# NlpC/P60 domain-containing protein: nanobody design rounds

Target, NlpC/P60 domain-containing protein: MQQPEVVPPGQRAAHIALRAVGVPYRWGGESPESGFDCSGLVRWAYGRIGIDLPHSSYALYGEGRRVAESRLESGDVLFFEGLGHVGLYLGRGRMVHAPQSGRSVEVVHLGIGSLGYGGQLIGARRFAPT

Starting nanobody, numbered sequentially along the chain: QVQLVESGGGLVQAGGTLKLSCAASGSISQSEETAWYRQAPGKQRELVASIFDGGDLFYADSVKGRFTISKDNAENTLYLRMNSLKPEDTAVYYCKAEVLVGGVFLDYWGQGTQVTVSS

Everything reported here, structures and outcomes alike, was computed from predicted complexes and judged at the binding interface; nothing was measured.

## Round 1: asparagine in place of Asp107

Asp107 sits in CDR3 of the binder. In the template, meaning the best design so far, its backbone hydrogen-bonded to the backbone of the target's Glu5, and its side chain packed against the target's Val7.

Asparagine in place of Asp107 appears strongly detrimental to binding, as far as the prediction goes. No reliable placement emerged for the new residue. Asparagine is about the same size as aspartate but uncharged, and losing a negative charge beside an acidic Glu5 should hardly hurt, so the contacts do not explain the drop. The template kept Asp107.

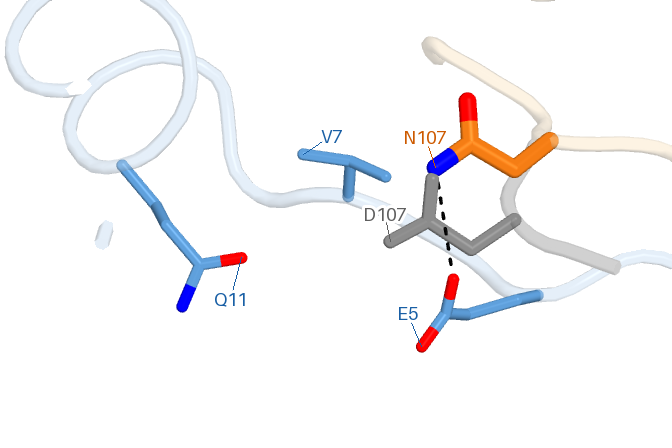
Asparagine (orange) in place of Asp107 (gray), with the target's Glu5, Val7 and Gln11 in blue. Here and below, any dashes link polar atoms that lie close in one sampled model; a bond that most other predictions lack is treated as absent in the text.

## Round 2: tryptophan in place of Asp107

The same CDR3 position was changed again, this time to a large aromatic residue. Asp107 still had its backbone pairing with the target's Glu5 and its contact with Val7.

Under tryptophan in place of Asp107, predicted affinity for the target goes down, by a clear margin. The model could not settle on where the tryptophan belongs. Its bulk is a possible reason, though the much smaller asparagine had fared no better on this template. Asp107 stayed.

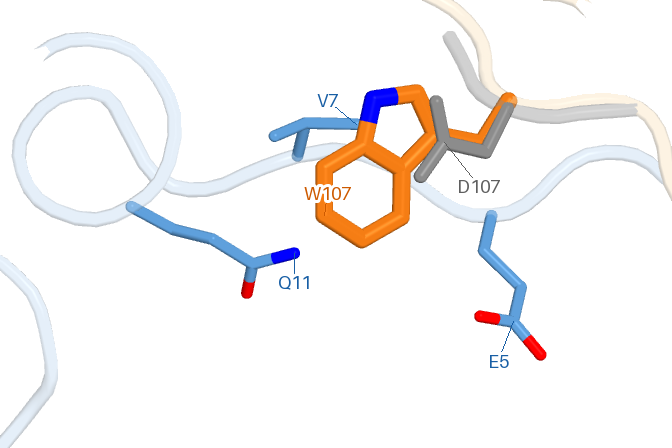
Tryptophan in place of Asp107, laid onto the earlier design's pose, near the target's Glu5, Val7 and Gln11.

## Round 3: glutamate in place of Phe105

Phe105, also in CDR3, lay against the target's Val7, Arg12 and Ile49, and its backbone hydrogen-bonded to the backbone of Val7.

Glutamate in place of Phe105 probably impairs binding, and the predicted loss is large. The new side chain had no dependable position. Glutamate could in principle attract Arg12, but it is charged where Val7 and Ile49 offer only greasy surface, which likely outweighs that. The change was dropped.

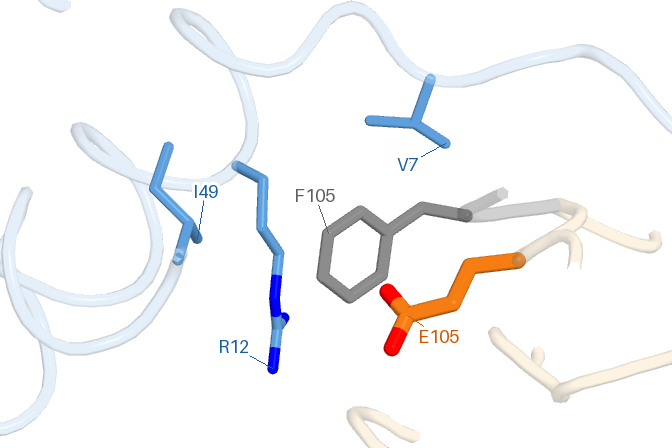
Glutamate in place of Phe105, laid onto the earlier design's pose, with the target's Val7, Arg12 and Ile49.

## Round 4: aspartate in place of Phe52 and alanine in place of Tyr108

Two changes were made together. Phe52, in CDR2, packed against the target's His15 and Arg19. Tyr108, near the end of CDR3, packed against the target's Pro4.

The effect of this pair on binding, judged against the running best, is predicted to be a large reduction. Neither new residue could be placed with confidence. Both changes take away an aromatic ring that covered the target, which may be the cause, but the pair does not show which loss mattered more. The template was unchanged.

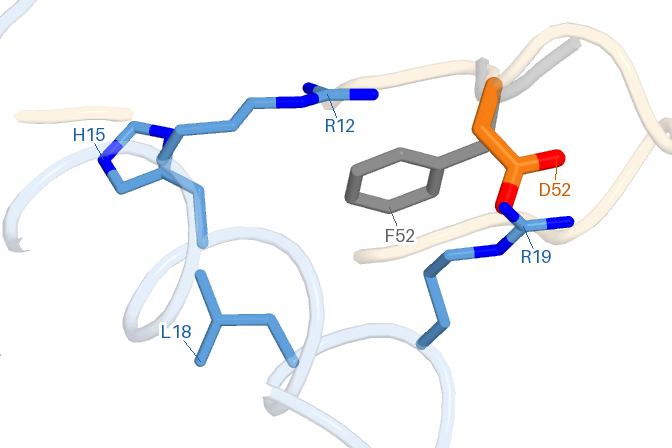
Aspartate in place of Phe52, laid onto the earlier design's pose, with the target's Arg12, His15, Leu18 and Arg19.

## Round 5: asparagine in place of Glu32 and asparagine in place of Asp107

This round brought back the asparagine at 107 and joined it to a change in CDR1. Glu32 formed a salt bridge with the target's Arg12. Asp107 had its backbone pairing with Glu5 and its contact with Val7.

Put simply, the two asparagines together are predicted to make this binder stick to the target more tightly, by a clear margin. The binder shifted on the target. Asn32 now hydrogen-bonded to the backbone of the target's Arg48, and Asn107 kept the backbone pairing with Glu5 while its side chain added a hydrogen bond to the same residue. Elsewhere, the binder's Glu33 gained a salt bridge with Arg19, Leu47 packed on Arg19, and Phe52 moved from Arg19 to Arg48. Gln44 lost its contacts with Arg92.

Asparagine at 107 had done badly alone, so the gain seems to need the change at 32, either by itself or in combination; asparagine at 32 was never tried alone. Both changes were carried forward.

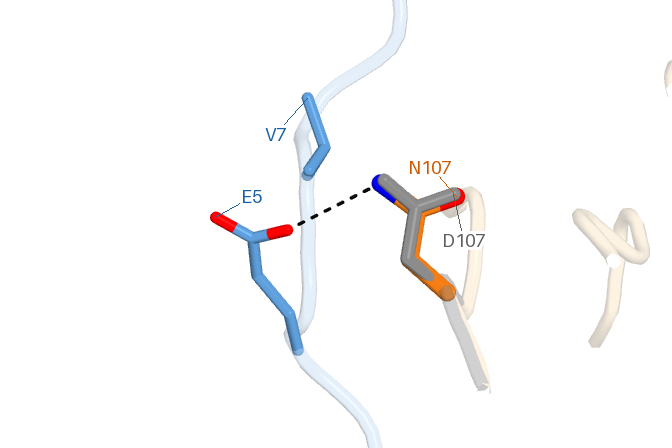
Asparagine in place of Asp107, with the old binder laid onto the new pose, beside the target's Glu5 and Val7.

## Round 6: aspartate in place of Phe105

In the new template, Phe105 kept its backbone pairing with the target's Val7, and its ring now rested on Pro9, Arg12 and Ile49.

Aspartate in place of Phe105 is expected to weaken the complex with the target, and severely. The position of the new residue was left uncertain. As with glutamate earlier, a charged side chain probably cannot replace a ring that covers Pro9 and Ile49, even with Arg12 close by. Phe105 was retained.

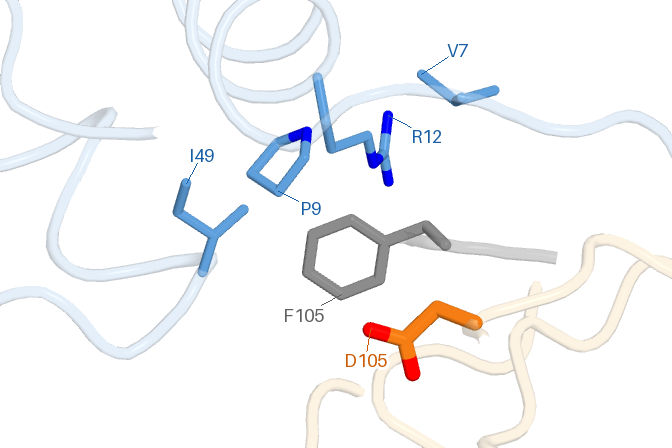
Aspartate in place of Phe105, laid onto the earlier design's pose, with the target's Val7, Pro9, Arg12 and Ile49.

## Round 7: asparagine in place of Glu98 and methionine in place of Phe105

Glu98, in CDR3, held the target's Arg12 through a salt bridge and close packing. Phe105 covered Pro9, Arg12 and Ile49 and paired with Val7 through its backbone.

Together, these two changes appear detrimental to binding, with a large predicted loss. The model gave no trustworthy position for either residue. Methionine is greasy but not aromatic, and asparagine has no charge to offer Arg12; either could be responsible, and this round cannot separate them. Neither was kept.

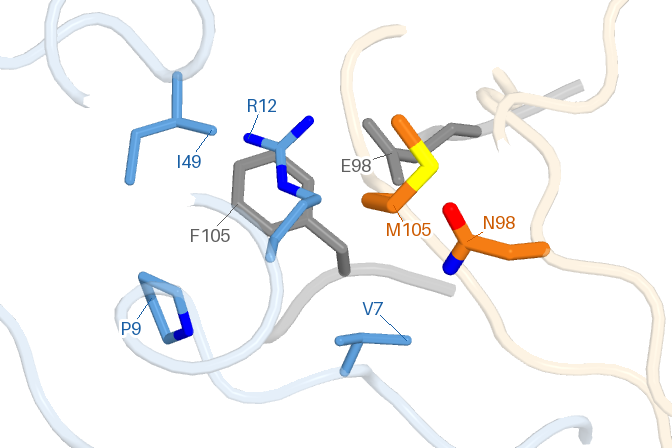
Methionine in place of Phe105 and asparagine in place of Glu98, with the target's Val7, Pro9, Arg12 and Ile49.

## Round 8: serine in place of Gln30 and aspartate in place of Gly54

Gln30 is in CDR1 and Gly54 in CDR2. Neither had a steady contact with the target in the template.

Under this pair of changes, predicted affinity for the target goes down, plainly though not drastically. Ser30 still made no lasting contact, while Asp54 formed a salt bridge with the target's Arg48. An added charge pair would normally be expected to help, so the contacts do not account for the result. The template stayed as it was.

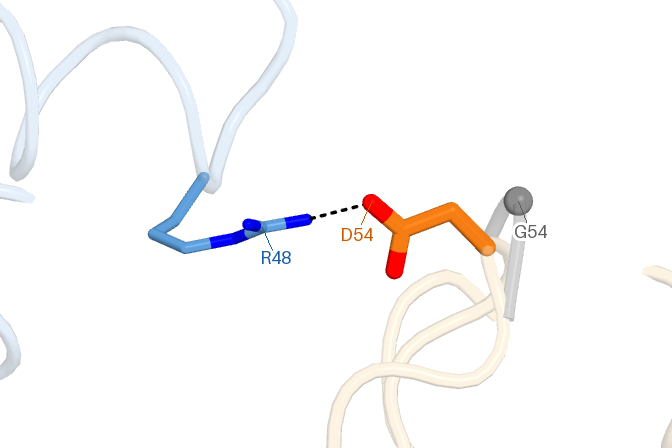
Aspartate in place of Gly54, near the target's Arg48.

## Round 9: aspartate in place of Gly54

Here the CDR2 change was made without its partner. Gly54 again started with no steady contact of its own.

Aspartate in place of Gly54 probably impairs binding, by a clear predicted margin. The salt bridge with the target's Arg48 formed once more, so this change is harmful in the prediction even without serine at 30. Asp56 of the binder already paired with Arg48, so a second acid there may add little; what caused the actual loss is not visible in the contacts. Gly54 remained.

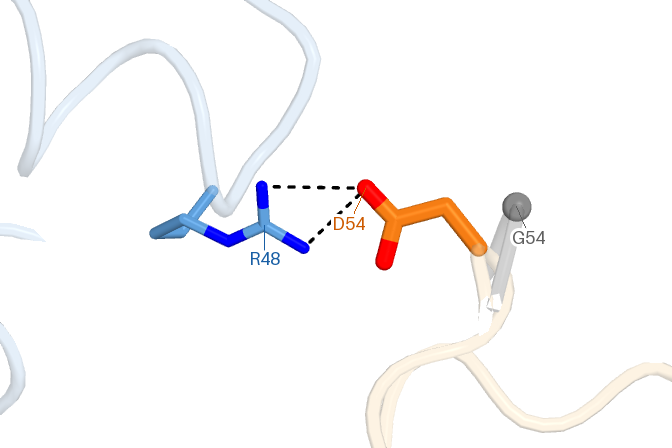
Aspartate as the only change at Gly54, shown with the target's Arg48.

## Round 10: tyrosine in place of Phe52 and glutamate in place of Asp56

Both positions are in CDR2 and both faced the target's Arg48: Phe52 packed against it, and Asp56 formed a salt bridge with it.

The effect of this pair on binding, judged against the running best, is a predicted reduction, and a large one. Neither side chain found a well-defined place. The changes are conservative, one adding a hydroxyl and the other lengthening an acid, so the fit around Arg48 may be sensitive to size. Which change did the damage is unknown. The template was not altered.

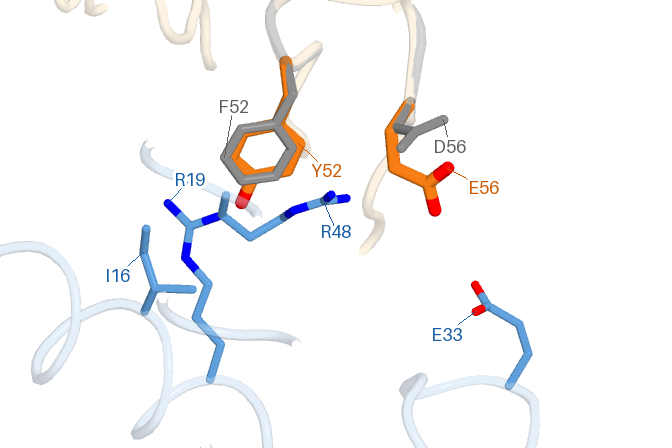
Tyrosine in place of Phe52 and glutamate in place of Asp56, laid onto the earlier design's pose, with the target's Ile16, Arg19 and Arg48.

## Round 11: isoleucine in place of Phe105 and leucine in place of Tyr108

Two CDR3 aromatics were exchanged for aliphatic residues. Phe105 rested on the target's Pro9, Arg12 and Ile49 and paired with Val7 through its backbone; Tyr108 packed on Pro4.

Put simply, this pair is predicted to make the binder stick to the target much less tightly. Both new residues were left without a clear position. Since both replacements are greasy, hydrophobicity alone seems not to be enough, and the lost rings may matter. The two effects cannot be told apart here. Both aromatics stayed in the template.

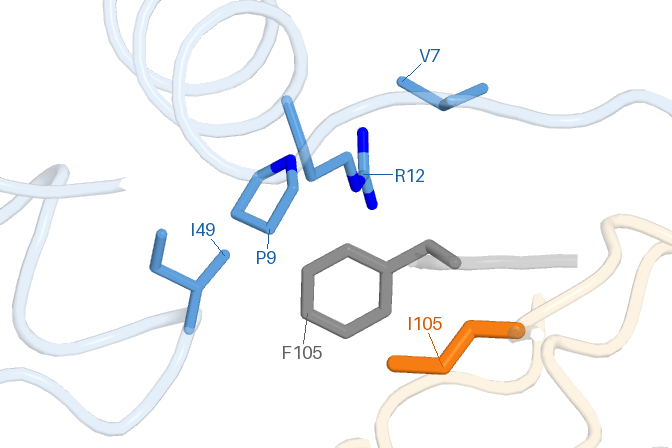
Isoleucine in place of Phe105, laid onto the earlier design's pose, with the target's Val7, Pro9, Arg12 and Ile49.

## Round 12: methionine in place of Phe52 and threonine in place of Val104

Phe52 in CDR2 packed on the target's Arg48, and Val104 in CDR3 packed on Val6.

These two changes are expected to weaken the complex with the target, by a wide margin. No settled contacts were predicted for either one. Methionine gives up an aromatic ring over an arginine, and threonine brings a polar group to a greasy contact; each is a plausible cause, neither is proven. Phe52 and Val104 were kept.

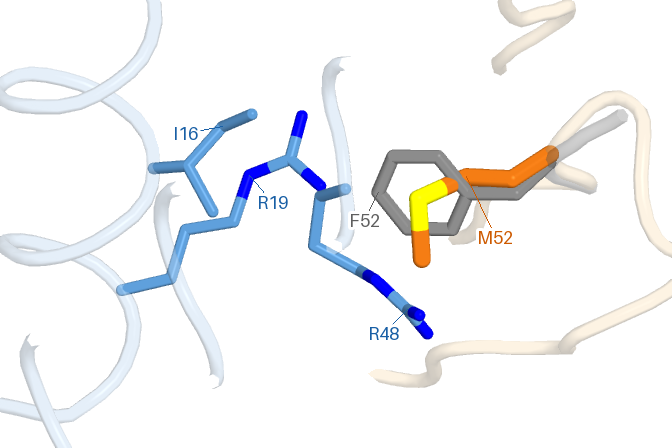
Methionine in place of Phe52, laid onto the earlier design's pose, with the target's Ile16, Arg19 and Arg48.

## Round 13: glutamate in place of Phe58 and serine in place of Asn107

Phe58, in CDR2, packed against the target's Arg19. Asn107 hydrogen-bonded to Glu5 through both its backbone and its side chain.

Together, these changes appear highly detrimental to binding in the prediction. Where the new side chains would sit stayed unresolved. A glutamate near Arg19 might have been expected to pair with it, so attraction of charge evidently did not make up for whatever was lost, at 58 or at 107. Neither change went forward.

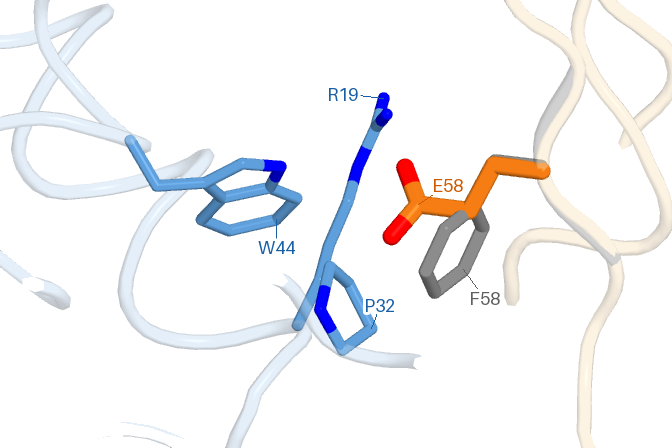
Glutamate in place of Phe58, laid onto the earlier design's pose, with the target's Arg19, Pro32 and Trp44.

## Round 14: tyrosine in place of Phe58

The same CDR2 position was then changed alone, and far more gently. Phe58 still packed on the target's Arg19.

Under tyrosine in place of Phe58, predicted affinity for the target goes down sharply. The tyrosine had no position the model could stand behind. The ring is preserved and only a polar hydroxyl is added, so this spot probably has little tolerance for extra size or polarity. Phe58 stayed.

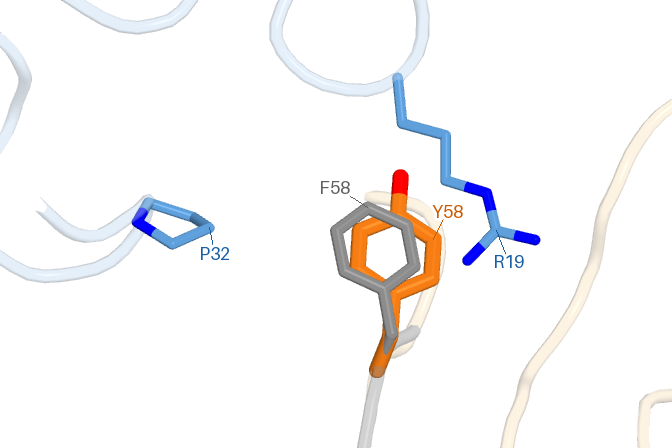
Tyrosine in place of Phe58, laid onto the earlier design's pose, with the target's Arg19 and Pro32.

## Round 15: serine in place of Glu98

Glu98 in CDR3 packed on the target's Arg12 and formed a salt bridge with it.

Serine in place of Glu98 probably improves binding, and the predicted gain is large. Ser98 replaced the salt bridge with a hydrogen bond to Arg12. Around it, the binder's Asn32 also gained a hydrogen bond to Arg12, Phe52 reached Ile16, and Phe58 reached Pro32. Serine is much smaller than glutamate, which may have let these neighbors settle closer. Serine at 98 joined the template.

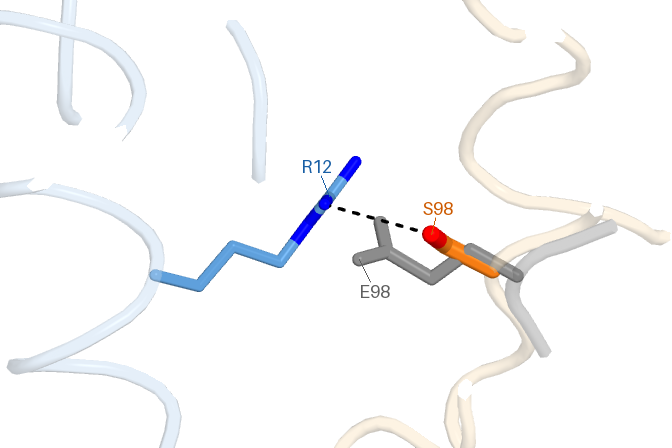
Serine in place of Glu98, beside the target's Arg12.

## Round 16: aspartate in place of Leu106

Leu106, in CDR3, packed against the target's Pro4 and Val6.

The effect of aspartate in place of Leu106 on binding, judged against the running best, is predicted to be a large reduction. The aspartate could not be located reliably. A charged side chain is a poor match for a proline and a valine, which is the likely reason. Leu106 was kept.

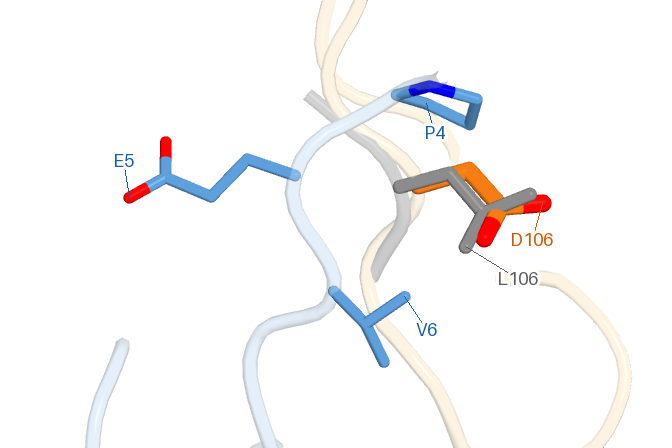
Aspartate in place of Leu106, laid onto the earlier design's pose, with the target's Pro4, Glu5 and Val6.

## Round 17: isoleucine in place of Phe105 and isoleucine in place of Asn107

Phe105 covered the target's Pro9, Arg12 and Ile49 and paired with Val7 through its backbone. Asn107 packed on Glu5 and hydrogen-bonded to it through backbone and side chain.

Put simply, the two isoleucines are predicted to make this binder stick to the target far less tightly. Both backbone pairings survived, and Ile105 still touched Val7, Arg12 and Ile49. But Ile107 packed on Val7 without any side-chain hydrogen bond to Glu5, the binder shifted, and Asn32 lost its hydrogen bonds to Arg12 and Arg48. Backbone pairing alone therefore seems insufficient, though the two changes cannot be judged separately. The template stood.

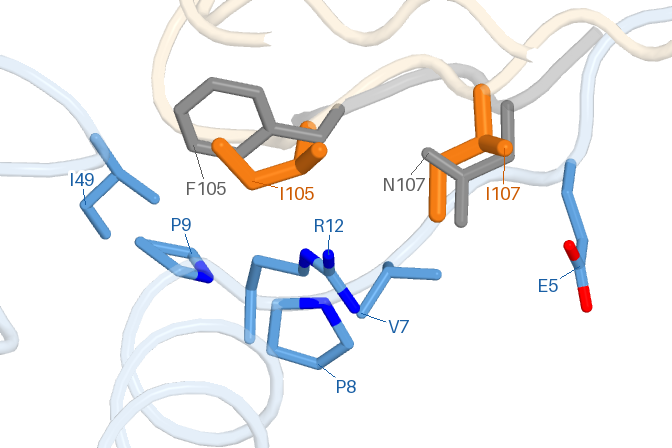
Isoleucine in place of Phe105 and of Asn107, with the target's Glu5, Val7, Pro9, Arg12 and Ile49.

## Best design

The best design overall is the one from Round 15. It differs from the start by asparagine at 32, serine at 98 and asparagine at 107, and is predicted to bind far better than the start.

Final nanobody: QVQLVESGGGLVQAGGTLKLSCAASGSISQSNETAWYRQAPGKQRELVASIFDGGDLFYADSVKGRFTISKDNAENTLYLRMNSLKPEDTAVYYCKASVLVGGVFLNYWGQGTQVTVSS

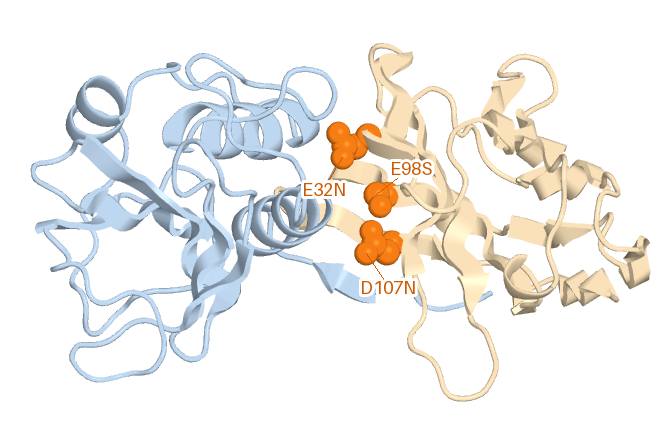
The whole final complex, target in pale blue and binder in pale orange, with the side chains that differ from the start as orange spheres.

## What this target wants from a binder

The target offers a greasy edge (Pro4, Val6, Val7, Pro9, Ile49) beside a cluster of arginines (Arg12, Arg19, Arg48). The predictions favor a binder that covers the first with CDR3 and meets the second with aromatics and a few well-placed acids.

At 105, they favor phenylalanine: both acids failed alone, and methionine and isoleucine failed in pairs. At 106, leucine suits Pro4 and Val6, and aspartate does not. Valine at 104 and tyrosine at 108 look worth keeping, though they were changed only alongside other residues.

In CDR2, phenylalanine at 58 is favored clearly, since even tyrosine was costly. Phenylalanine at 52 and aspartate at 56 are favored more tentatively, because each was tested only in pairs.

Around the arginines, more negative charge was not better. Serine at 98 outdid glutamate, and an extra aspartate at 54 hurt despite its salt bridge. Glu33, which was never changed, still pairs with Arg12 and Arg19 in the final model.

At 107, asparagine is favored only in the company of asparagine at 32; alone in the starting design it was harmful. Changes to avoid are charge against the greasy edge, loss of the aromatic rings, and added acids judged only by the salt bridges they form.